How can a protein grip a surface where greasy side chains lie among charged ones? Covering the greasy patches can strip water from neighbouring charges, which then need new partners. That is the problem posed by this site on a BLUF domain-containing protein from Aureimonas glaciei, where helices and loops present many acids, a few bases and some hydrocarbon. Every structure and binding outcome here is a computational estimate, and none has been measured.

Target sequence: MPIRIVYASQVCPYVGRQEMHAIVSLADESNRRDGITGVVAFDEFQVIQVLEGPRDVVEALYDRILKDDRDEGILTLQKHEIETARFPDWTMIERPIADVLMLINDLI

Starting nanobody: EVQLVESGGGLVQAGGSLRLSCVASGIIIGDDILAWYRQPPGNERDWVATIMDDRSKAADSVKGRFTVSRDNAKNTLYLQMNSLEPEDTATYYCWDRNRKIWGQGTLVTVSS

Numbering runs sequentially along each chain, without an antibody scheme. Mutated residues belong to the nanobody, and the partners they touch belong to the target. Each mutant is made from and compared with the reference, the best design so far, initially the starting nanobody.

In CDR2, T50 hydrogen-bonds to and lies against target E19. In CDR3, R97 touches V15 and forms a salt bridge with D69. What do T50K and R97D do to affinity?

Result: They sharply reduce predicted affinity, and no reliable pose emerges. Aspartate may repel D69, and lysine may be too long for position 50.

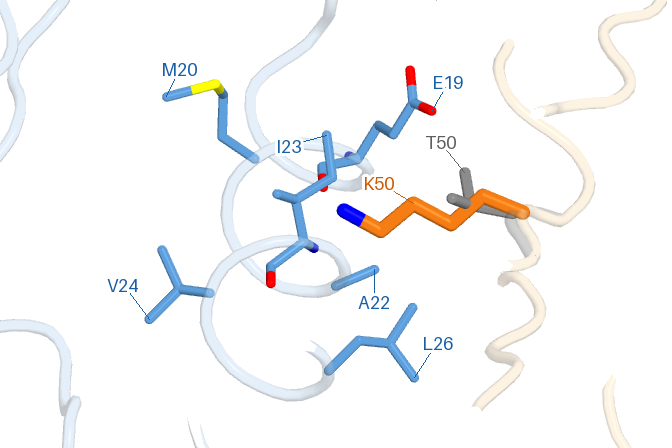
T50K overlaid on the reference pose near E19, A22 and I23, with the old side chain gray, the new one orange and target residues blue. These views use one predicted model apiece and draw its polar contacts as dashes; the discussion ignores those that don't recur across predictions.

S56 in CDR2 only grazes target L26, while R97 pairs with D69. How do S56L and R97S affect the favourability of binding?

Result: Predicted favourability goes down. L56 still only grazes L26, and S97 merely brushes V15, E19 and I23. New contacts elsewhere, including nanobody M52 against I23, apparently cannot replace the salt bridge.

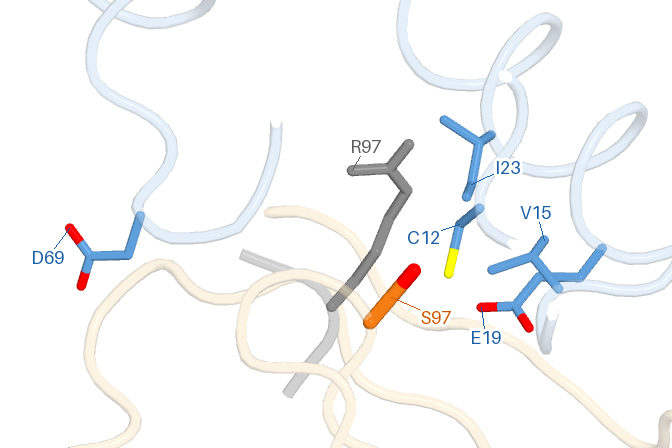
R97S near target V15, E19, I23 and D69.

D31 in CDR1 lightly touches target R64, and R97 contacts V15 and D69. Is the D31S, R97Y mutant likely to gain or lose affinity?

Result: It is expected to lose a great deal, and its pose is uncertain. Tyrosine cannot form the salt bridge, and its ring may fit poorly.

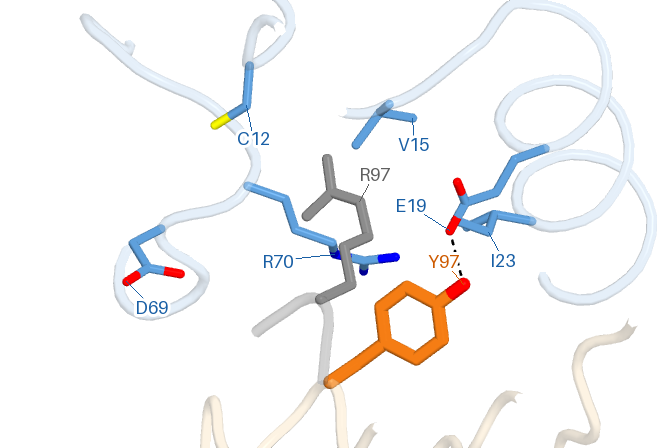
R97Y near target V15, I23 and D69.

N98 in CDR3 rests on and hydrogen-bonds to target D68, while D31 skims R64. What do D31P and N98Q do to affinity?

Result: They reduce predicted affinity, leaving no dependable pose. Proline could distort CDR1, or the longer glutamine could misplace its amide.

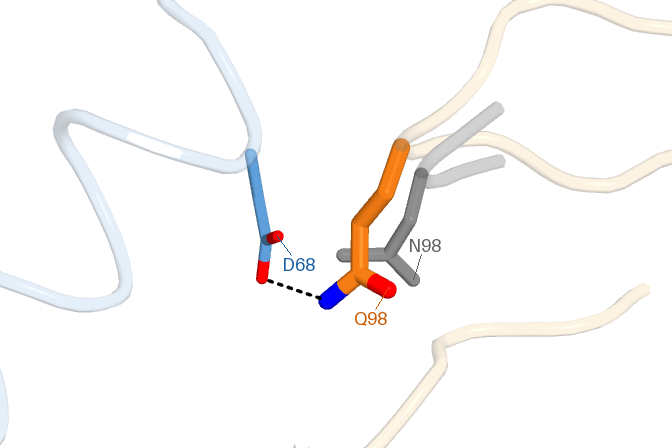
N98Q beside target D68.

K57 in CDR2 lies across target A22 and L26 and hydrogen-bonds to S25, while T50 bonds to E19. How does binding respond to T50F and K57Y?

Result: It becomes far less favourable in the prediction, with no trustworthy pose. Two rings may be too bulky against this helix.

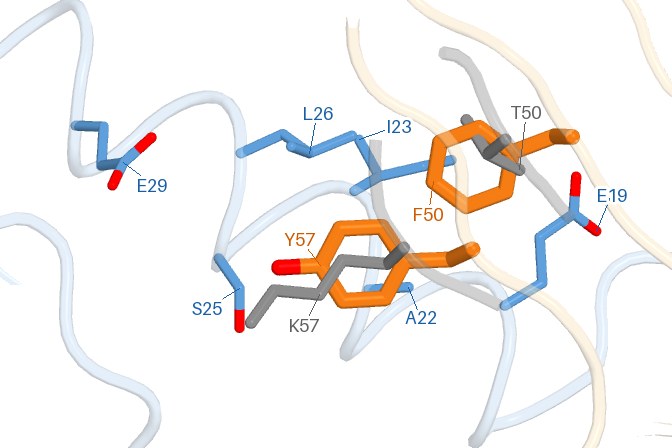
T50F and K57Y along target E19, A22, S25 and L26.

In CDR2, M52 contacts target L26 and A27. R55 forms a salt bridge with E29 but sits near the like-charged target R33. Should M52Y with R55H gain or lose affinity?

Result: The prediction is a loss. Y52 keeps both contacts, and H55 hydrogen-bonds to E29 and R33. Giving up the salt bridge may cost more than easing the repulsion saves, though tyrosine could also be responsible.

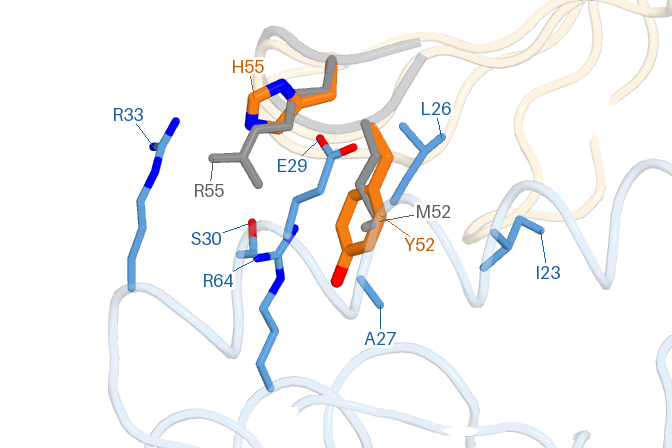
M52Y and R55H near target L26, A27, E29 and R33.

A35 in CDR1 hardly reaches target E19, to which T50 hydrogen-bonds. What do A35H and T50V do to affinity?

Result: They raise predicted affinity, and this mutant becomes the reference. H35 lies against E19, while the compact V50 brushes A22 and L26. Nanobody D31 gains a salt bridge with K67, and R97 loses contact with V15. Histidine plausibly takes over covering E19, but the two mutations cannot be credited separately.

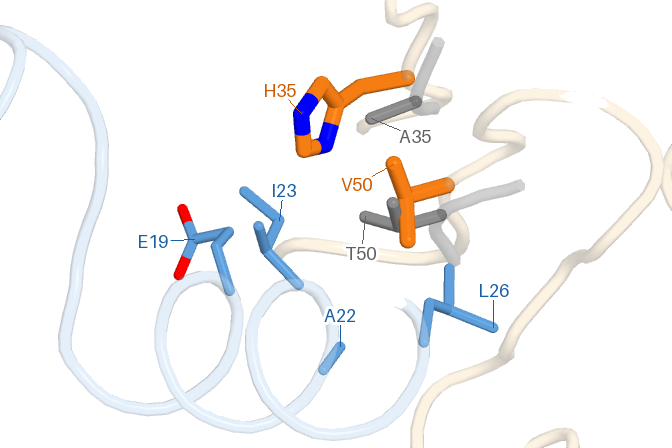
A35H and T50V near target E19, A22 and L26.

In CDR3, W95 covers target Y14 and V15, and K100 touches C12 and pairs with D71 and E72. How do W95V and K100R affect the favourability of binding?

Result: Predicted favourability drops steeply, and no pose is convincing. Arginine keeps the charge, so losing tryptophan's broad surface is the likelier cause, although arginine's shape may matter too.

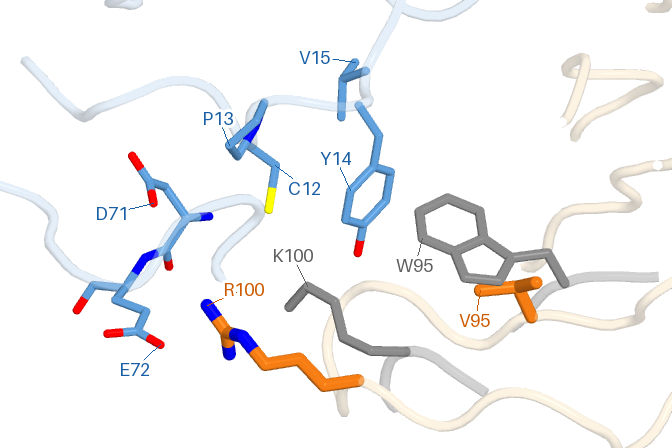
W95V and K100R near target Y14, V15, D71 and E72.

D31 now pairs with target K67 and hydrogen-bonds through its backbone to R64, while S56 skims L26. Is the D31E, S56I mutant likely to gain or lose affinity?

Result: It is expected to lose affinity. E31 keeps only a faint touch on R64, and I56 gains nothing on L26. The same charge on a longer arm apparently misses K67.

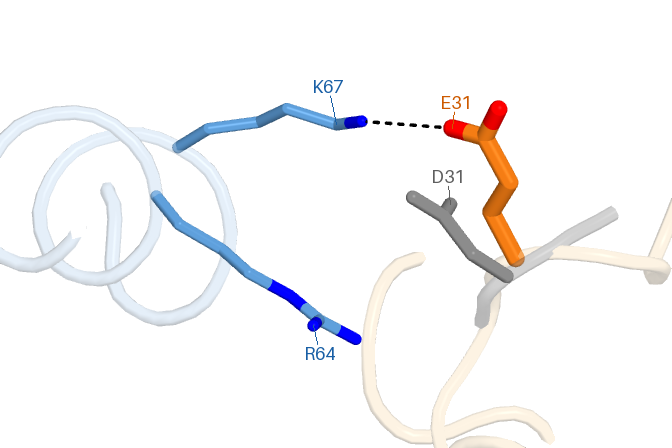
D31E beside target R64 and K67.

V50 lightly touches target A22 and L26, and R97 contacts C12 and pairs with D69. What do V50F and R97M do to affinity?

Result: They greatly reduce predicted affinity, with no reliable pose. Phenylalanine may again crowd position 50, and methionine gives up the charge facing D69.

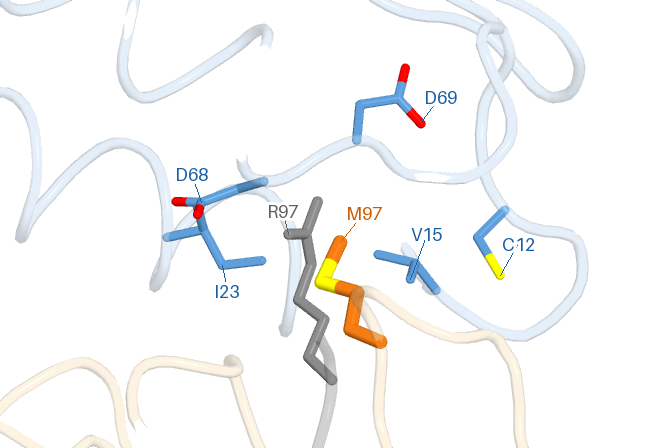
R97M near target C12, V15, I23 and D69.

D53 in CDR2 forms a salt bridge with target R64, and S56 grazes L26. How does binding respond to D53N and S56F?

Result: Its computed favourability goes down. N53 has no steady partner, and F56 only grazes L26. Nanobody D60 reaches Q18, but D31 loses its bonds to R64 and K67, and framework Y37 its bond to Y14. The acid at 53 may help anchor its neighbours.

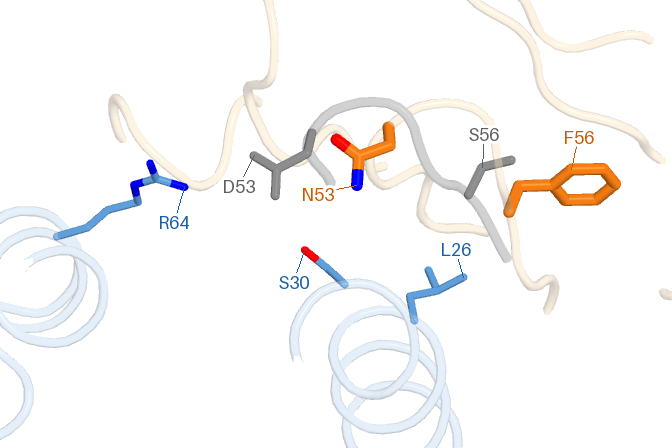
D53N and S56F near target L26, S30 and R64.

With S56 skimming target L26 and R97 contacting C12 and D69, should S56H plus R97F gain or lose affinity?

Result: A large loss is predicted, and the pose is uncertain. Like tyrosine, phenylalanine at 97 removes the salt bridge and adds a rigid ring.

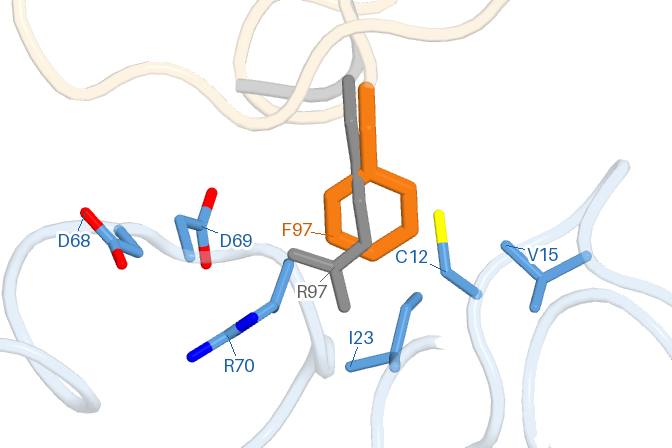
R97F near target C12, V15, I23 and D69.

Nanobody acids D31 and D53 pair with target K67 and R64, respectively. What do D31W and D53K do to affinity?

Result: They cut predicted affinity severely, leaving no dependable pose. Both acids are gone, and lysine probably repels R64.

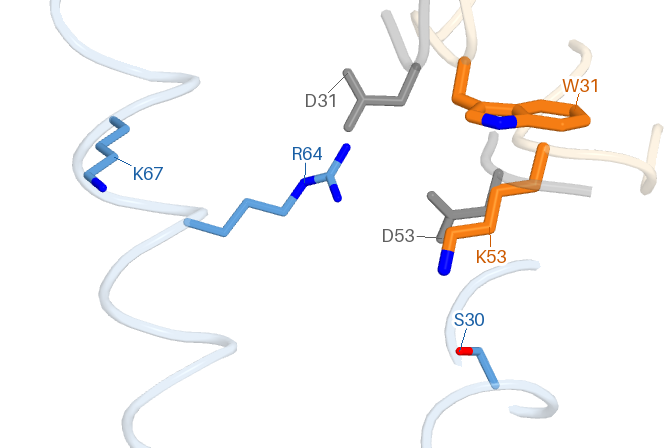
D31W and D53K near target R64 and K67.

V50 brushes target A22 and L26. K57 lies on both, hydrogen-bonds to S25 and now pairs with E29. How do V50W and K57T affect the favourability of binding?

Result: It falls a long way in the prediction, with no convincing pose. Tryptophan probably overfills position 50, while threonine lacks lysine's reach and charge.

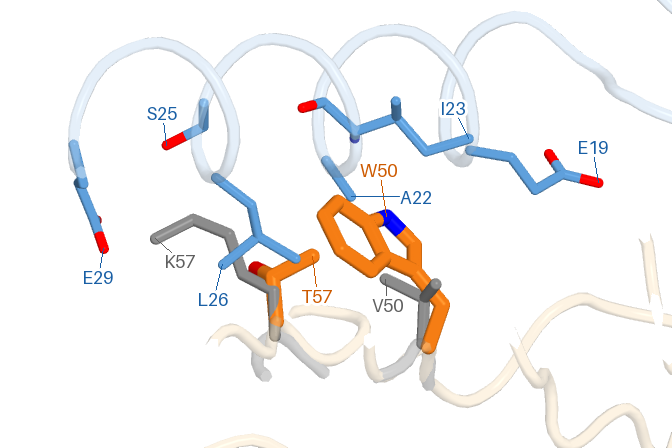
V50W and K57T overlaid on the reference pose near target A22, S25, L26 and E29.

I33 in CDR1 makes only slight contact with target D68, and D53 pairs with R64. Is the I33T, D53S mutant likely to gain or lose affinity?

Result: It is expected to lose affinity. Neither new side chain finds a steady partner. Nanobody H35 shifts from E19 to I23, and D31 again loses R64 and K67, consistent with an anchoring role for D53.

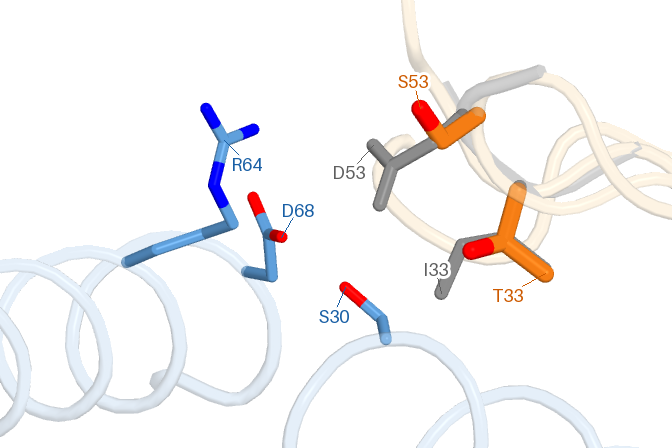
I33T and D53S near target R64 and D68.

I33 skims target D68, while R97 touches C12 and pairs with D69. What do I33R and R97M do to affinity?

Result: They greatly raise predicted affinity, and this mutant becomes the reference. Nanobody R33 lies against D68, hydrogen-bonds to its backbone and takes over the salt bridge with D69. M97 nestles against C12, V15 and I23. Nanobody M52 trades A27 for I23, and K57 loses its bond to S25.

The likely explanation is a division of labour: arginine satisfies the acid from a new position, freeing flexible methionine to cover the nonpolar patch. The earlier R97M mutant had no replacement arginine and also carried V50F, so neither result isolates methionine's effect.

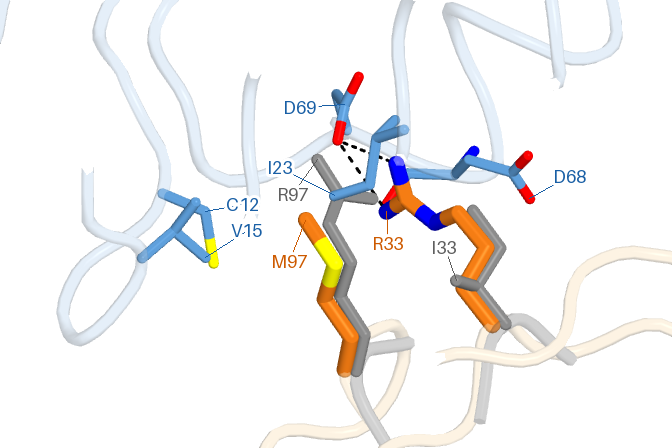
I33R and R97M near target C12, V15, I23, D68 and D69.

M52 contacts target I23 and L26, and K100 touches C12 and pairs with D71 and E72. How does binding respond to M52L and K100I?

Result: Predicted favourability drops sharply, and no reliable pose emerges. Isoleucine cannot pair with the two acids, and branched leucine may fit less well than methionine.

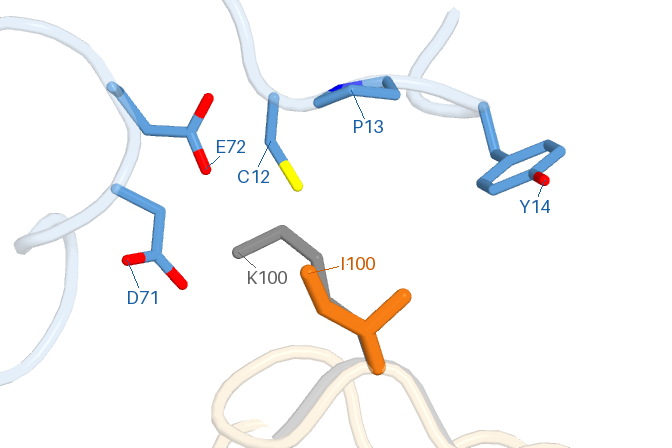
K100I overlaid on the reference pose near target C12, D71 and E72.

The best design overall carries I33R, A35H, T50V and R97M. It is predicted to bind far better than the start, with a confidently modelled interface.

Final nanobody: EVQLVESGGGLVQAGGSLRLSCVASGIIIGDDRLHWYRQPPGNERDWVAVIMDDRSKAADSVKGRFTVSRDNAKNTLYLQMNSLEPEDTATYYCWDMNRKIWGQGTLVTVSS

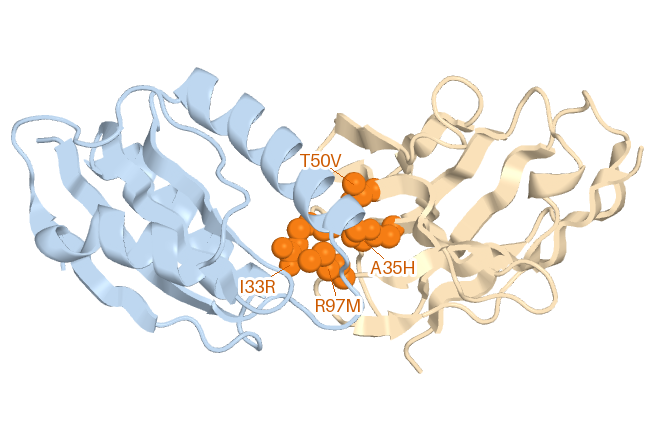
The final complex, with the target pale blue, the nanobody pale orange and side chains that differ from the start as orange spheres.

The predictions favor nonpolar contact bordered by matched charges. Nanobody W95 and M97 cover target C12, Y14, V15 and I23, while M52 covers I23 and L26. H35 and Y37 meet E19, and framework W47 and W102 add aromatic contact, although Y37, W47 and W102 were never varied. Around these, the favored nanobody has arginine at 33 for target D68 and D69, asparagine at 98 for D68, lysine at 100 for D71 and E72, arginine at 55 for E29, and lysine at 57 along the helix. Aspartates at 31 and 53 face target K67 and R64.

Because the mutations come in pairs, the cautions are inferences. The predictions favor keeping position 50 compact, avoiding rings at 97 and preserving the bulk of W95, and they show no benefit from enlarging S56. Above all, they favor removing a charge only when another residue can take over its partner.